The target is an SRPBCC family protein with this sequence: MSTSESAVISVTIDAPFAKVAADLADPYTHSEWATEFIAGPAIAGPEEGTVIVPVPAMGGPTRYKVDADIQRGIIDLYLAPGDAPFGPPLPVRLVTNGDGVDVLWVLGRNEMMDDAAWSGAQASMARELEGLKARHEV

The starting design is a 63-residue minibinder: GIPYFLLVTEENMDEKVDEFLIPMAYLAEGLGSEEERKALFEKMRKGYKAYMRRRLAEHEAAQ

Structure prediction before any mutation:
């Protein structure tokens, strides 16, 4: 069996869809709101279009890139610890909600996560998405 | 979980900054000459400390 437990963590943001999408498509900005996951600012990465971010949960230095179709609200995140190959994308989807946008973040449970770790990861993501919301609703 | 910048103090700042920056500088090694990497590391140290202090100040102001 190769299907893992997953969850969708979401936030509704009263800000223009395109503004939020462009922010999410730029990996240099994510340290400003994903502050439990990313421990500091990004630097330019070794591959074109890639940055390096400090991510304690992945052992420290993490290559990070975003593949986005902003108009369709498709944001695919790729992370790789150290010089490891990138795995499958972590999907983020944006949905128009009146003059604003819903941000849908899909989390997958890995084999290392017991129930408390899984619940904590979901709660952490929810807090960080509230930070993204606050960032745009000034 | 809490924001990482809340784990950083003036007492542990250099240790915490170096904990991430040394491995990041190693990973970035193939990005340029030794001269470029040294300049990058110094810029990273200054920027990282400024980032941590800014986020702490913003957090305290919001309390």
């Amino acid at each position: 069996m190769s299907t893992s437990e997953s969850a969708v963590i979401s936030v509704t943001i009263d800000a223009p869809f395109a503004k939020v999408a462009a922010d999410l498509a730029d990996p240099y900005t994510h340290s400003e709101w994903a502050t439990e996951f990313i421990a500091g600012p990004a630097i330019a990465g070794p591959e074109e279009g890639t940055v390096i971010v400090p991510v304690p949960a992945m052992g420290g230095p993490t290559r990070y890139k975003v593949d986005a179709d902003i108009q369709r609200g498709i944001i695919d995140l790729y992370l790789a610890p150290g010089d490891a190959p990138f795995g499958p994308p972590l999907p983020v989807r944006l949905v128009t909600n009146g003059d604003g946008v819903d941000v849908l973040w899909v989390l997958g449970r890995n084999e290392m996560m017991d129930d408390a770790a899984w619940s904590g990861a979901q709660a952490s993501m929810a807090r960080e998405l509230e930070g993204l919301k606050a960032r745009h609703e000034v | 979980g809490i924001p990482y910048f809340l784990l950083v103090t003036e007492e542990n700042m250099d240790e915490k900054v170096d904990e991430f920056l040394i491995p990041m500088a190693y990973l970035a090694e193939g990005l340029g000459s030794e001269e470029e990497r040294k300049a990058l590391f110094e810029k990273m140290r200054k920027g990282y400390k400024a980032y941590m202090r800014r986020r702490l100040a913003e957090h305290e102001a919001a309390q």

The site centres on the target's nonpolar I43, I52, P54 and P61, which meet the binder's first helix. The second helix faces target S31, the acidic E32 and the loop from A39 to P41, while the binder's N-terminal loop lies beside target T35. All structures and binding outcomes here are computed predictions, not measurements. Each round mutates the running best, initially the starting design.

Round 1. Binder P23, in the first helix, rests against target P61. What does P23L do?

Prediction: The variant comes out far behind, with no reliable bound arrangement. Leucine may be too bulky for a spot that suits proline's compact ring.

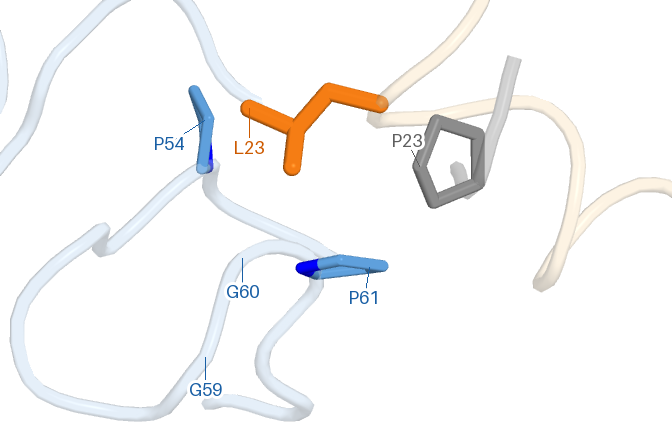
P23L with target P54, G59, G60 and P61, showing the old side chain in gray, the new in orange and target residues in blue. The close-ups each come from a single predicted structure, whose polar contacts are dashed; the description keeps to bonds found in a majority of the models.

Round 2. Binder P3, in the N-terminal loop, grazes target T35 and E36, and first-helix A28 just reaches target I43 and I52. How do P3L and A28S fare together?

Prediction: The modelled interface deteriorates sharply. The binder's placement becomes uncertain, and neither mutation can be blamed alone.

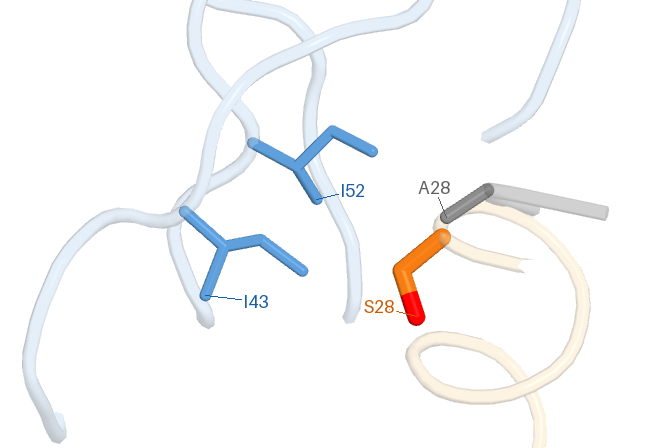
A28S beside target I43 and I52.

Round 3. Second-helix Y48 lies against target G40 and P41 and hydrogen-bonds to the backbone of target A39. What follows from Y48F?

Prediction: The mutation is predicted to be very harmful, leaving no dependable pose. Phenylalanine keeps the ring but lacks the hydroxyl, which suggests that the hydrogen bond matters.

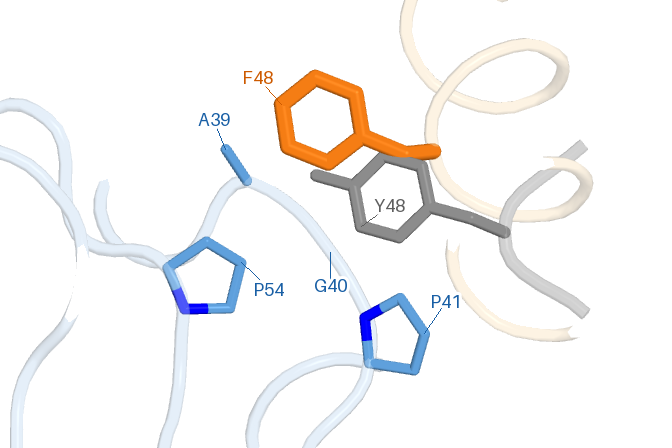
Y48F with target A39, G40, P41 and P54.

Round 4. In the binder's N-terminal loop, F5 leans on target T35. What happens with F5S?

Prediction: This design falls far behind and cannot be placed with confidence. Small, polar serine probably cannot replace the ring's packing surface.

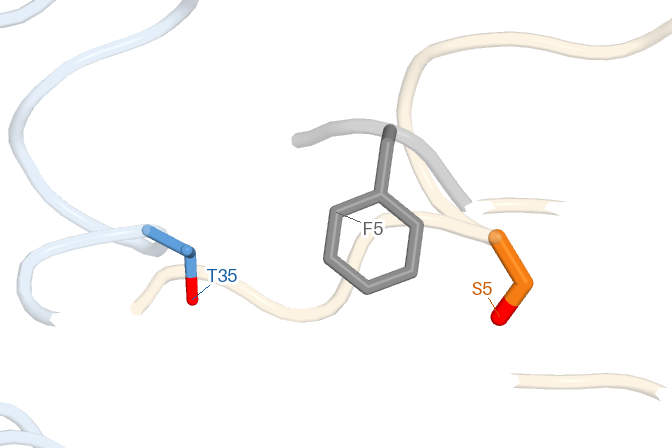
F5S near target T35, overlaid on the earlier design's pose.

Round 5. Binder P23 meets target P61 ring against ring. How does the aromatic ring of P23F compare?

Prediction: The modelled interface deteriorates greatly, and no clear binding mode emerges. As with leucine, extra bulk is a plausible cause.

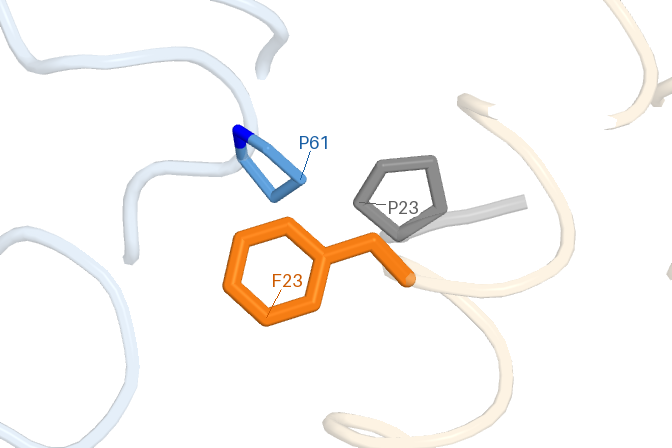
P23F next to target P61.

Round 6. Binder A28 lightly brushes target I43 and I52. Second-helix R55 forms a salt bridge with target E32 and hydrogen-bonds to the target backbone at S31 and E32. What do A28Q and R55K bring?

Prediction: The pair comes out far ahead, and both mutations enter the running best. Q28 lies against target I43 and hydrogen-bonds to the backbone of target A44. K55 keeps both interactions with target E32 but drops the bond to S31. Elsewhere, binder Y51 gains packing with target S31, binder L27 loses target R63, and binder E58 sits near the like-charged target E32. Glutamine's longer reach may explain the gain, but neither mutation is tested alone.

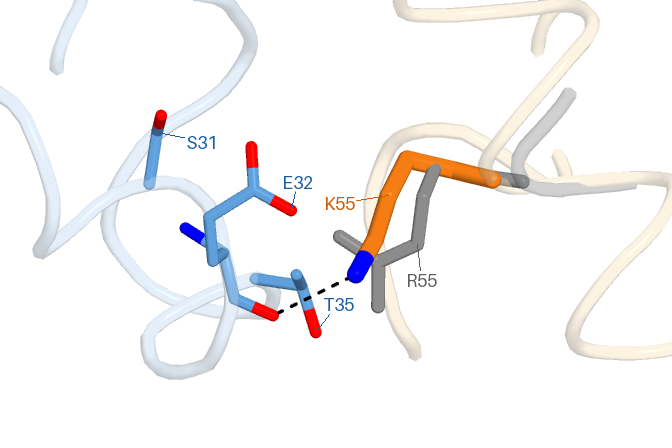
R55K with target S31, E32 and T35.

Round 7. Binder F5 still contacts target T35. What is the effect of F5Q?

Prediction: It is predicted to be strongly harmful, with no trustworthy complex. Glutamine is longer than serine but also polar, so this position seems to need nonpolar surface.

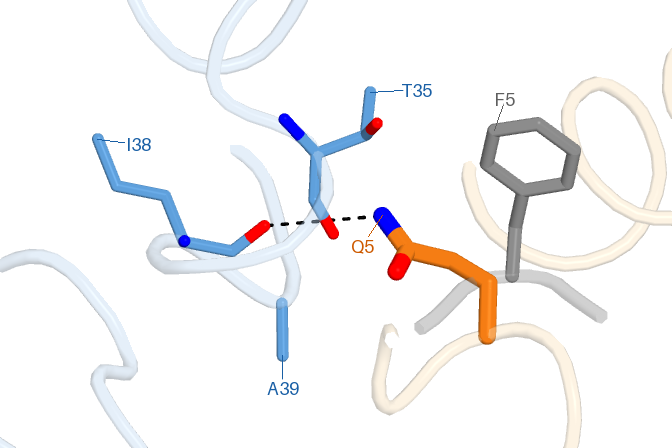
F5Q with target T35, I38 and A39.

Round 8. Binder F5 touches target T35, and second-helix R54 makes a salt bridge with target E32. Where do F5V and R54E leave the design?

Prediction: It lands far behind the running best, its position unresolved. Valine offers less surface and glutamate could repel target E32, though the two effects cannot be separated.

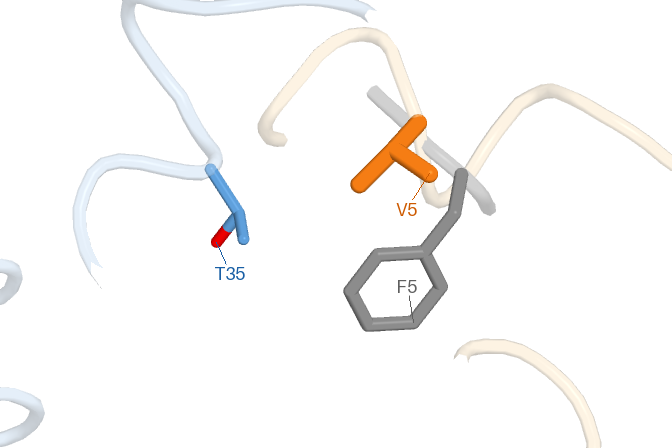
F5V near target T35, overlaid on the earlier design's pose.

Round 9. Binder R54 pairs its positive charge with target E32. What does R54Y do on its own?

Prediction: The modelled interface deteriorates severely, and the pose is uncertain. Neutral tyrosine cannot form the salt bridge, which is the likely cost.

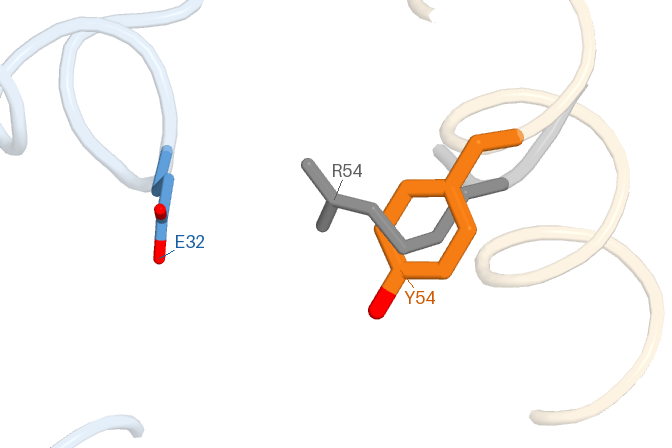
R54Y beside target E32.

Round 10. First-helix F20 sits against target A39, P54 and P56. How does F20L fare?

Prediction: The modelled interface improves greatly, and L20 is carried forward. Leucine keeps target A39 and P54 but gives up P56. Binder Y48 now reaches target P54, while binder Y4 loses its backbone hydrogen bond to target T35. A smaller nonpolar side chain may let its neighbours settle closer, although the contacts alone do not explain so large a gain.

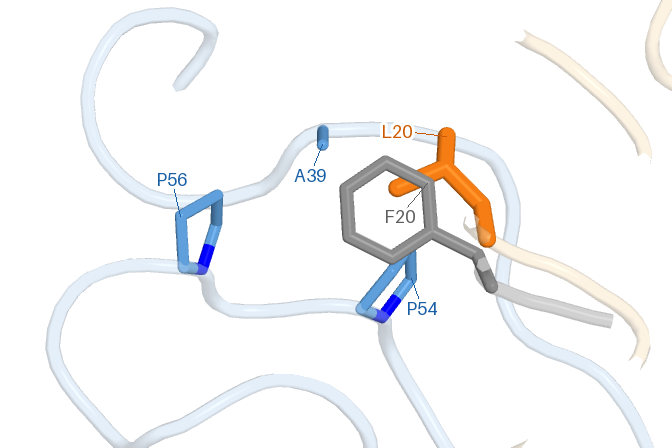
F20L with target A39, P54 and P56.

Round 11. Binder L20 now touches target A39 and P54. What comes of L20N, which is similar in size but polar?

Prediction: The variant comes out far behind. N20 retains only target P54. Binder Y48 loses its contact with target P54 and its hydrogen bond, which in the running best goes to the backbone of target P41. Binder Y4 regains its bond to target T35, but that apparently cannot make up for poorer nonpolar packing.

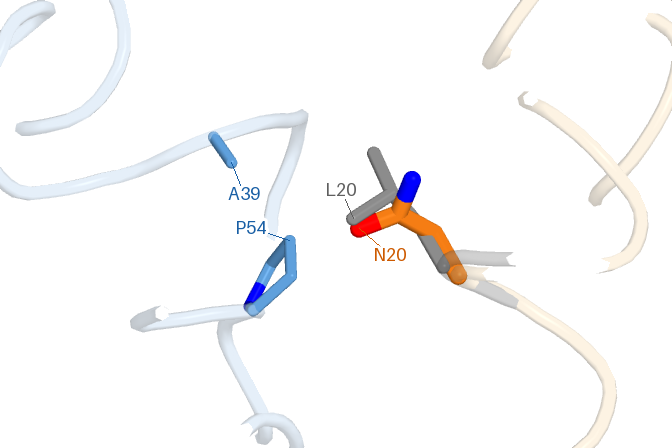
L20N with target A39 and P54.

Round 12. Binder P23 continues to rest on target P61. What does P23F do with L20, Q28 and K55 present?

Prediction: It is predicted to be harmful, though less so than before. This time phenylalanine holds a contact with target P61, so lost contacts do not explain the result. Proline may simply fit better or shape the helix more suitably.

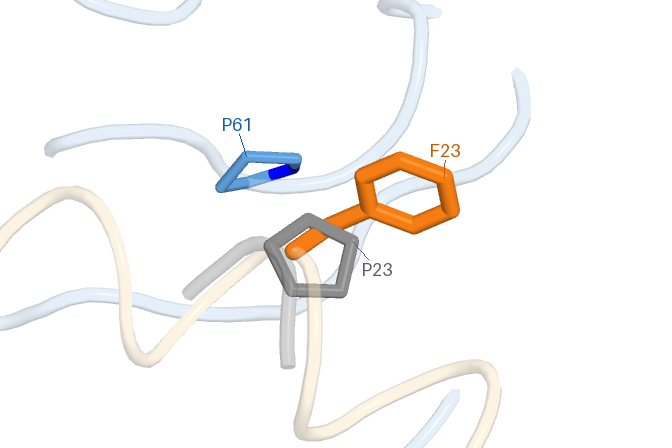
P23F beside target P61.

Round 13. Binder P3 now sits against target T35 and E36. What happens with P3F?

Prediction: The design drops far behind, with no convincing bound pose. Phenylalanine may crowd the site, or the loop may need proline's stiffness.

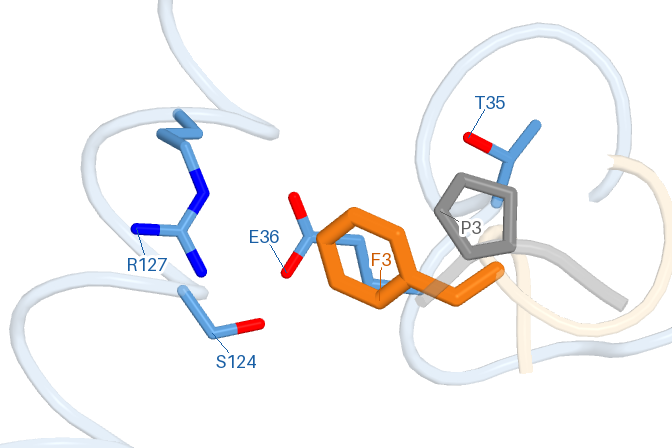
P3F with target T35, E36, S124 and R127, overlaid on the earlier design's pose.

Round 14. Y4, in the binder's N-terminal loop, contacts target A39, and binder R54 bridges to target E32. How do Y4M and R54Y act together?

Prediction: The modelled interface deteriorates sharply, and the binder has no reliable placement. R54Y alone has a similar effect in round 9, so this says little about Y4M.

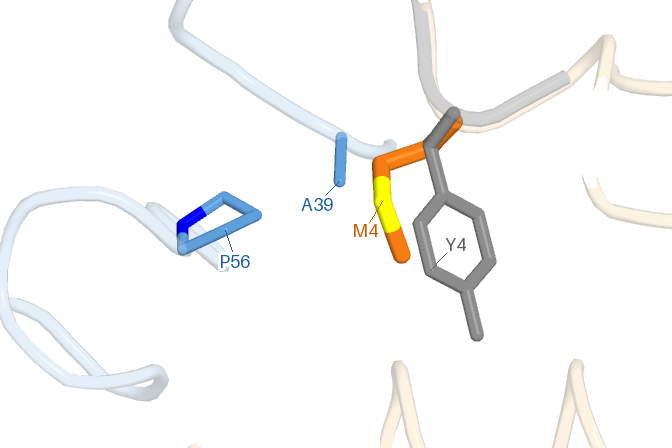
Y4M with target A39 and P56, overlaid on the earlier design's pose.

Round 15. Second-helix M44 lies against target I43. What is the effect of M44N?

Prediction: The mutation is predicted to be helpful and joins the running best. N44 still touches target I43, binder L21 now does too, and binder L31 picks up target P46. The shorter side chain may make room for its neighbours to approach.

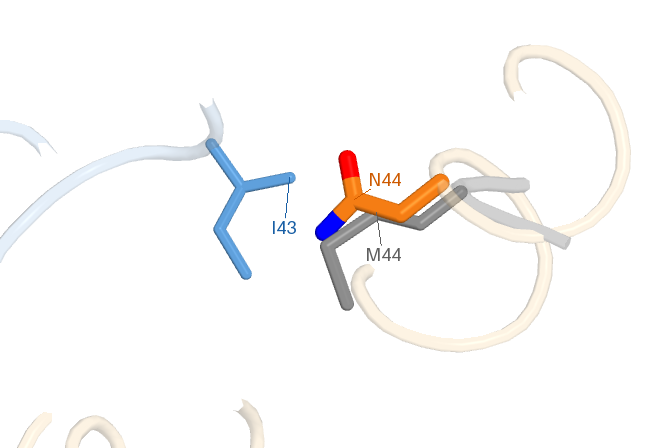
M44N next to target I43.

Round 16. First-helix M24 spans target I43, I52, V53, P54 and P61. Second-helix Y51 contacts target S31, G40 and P41 and hydrogen-bonds to the S31 backbone. What follows from M24N and Y51N?

Prediction: The pair comes out far behind. On the target, N24 keeps only I43 and N51 only P41. Binder P3 also loses target T35, and binder Q28 its packing with target I43. Asparagine is probably too short and polar to cover these surfaces, but each mutation's share is unknown.

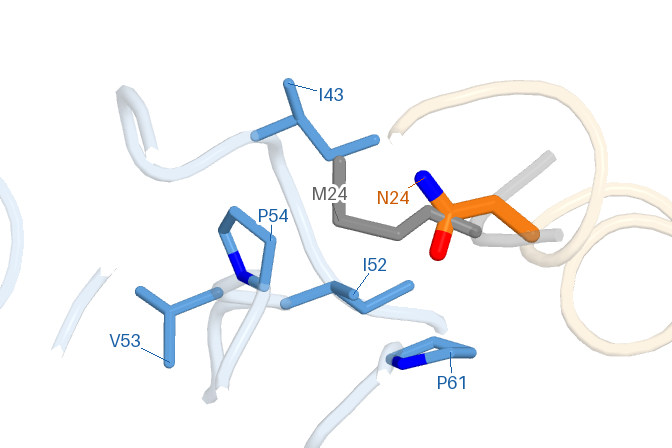
M24N with target I43, I52, V53, P54 and P61.

The best design overall carries F20L, A28Q, M44N and R55K. It comes out far ahead of the start in the prediction, with a confidently modelled interface.

Its sequence is: GIPYFLLVTEENMDEKVDELLIPMAYLQEGLGSEEERKALFEKNRKGYKAYMRRKLAEHEAAQ

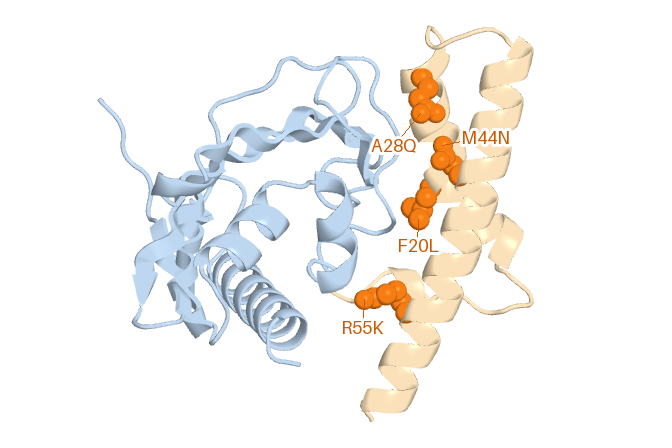
The whole final complex, with the target in pale blue, the binder in pale orange and the side chains that differ from the start as orange spheres.

Against this target, the predictions favor a first helix with nonpolar side chains of fitting size. Binder M24 covers the central patch, with L21 and L27 alongside. Position 20 does better with leucine than with phenylalanine or asparagine, and position 23 better with proline than with leucine or phenylalanine. Near target I43, they favor a short asparagine at binder position 44, and Q28 reaching the target backbone, though Q28 is tested only together with K55.

On the second helix, the favored design uses tyrosines at 48 and 51, which both pack and hydrogen-bond to the target backbone, and positive charges at 54 and 55 facing target E32. Its N-terminal loop keeps P3 and the aromatic F5 against target T35. The predictions argue against bulk at binder positions 3 and 23, polar replacements at 5 and 20, asparagine at both 24 and 51, and removing either the hydroxyl at 48 or the positive charge at 54.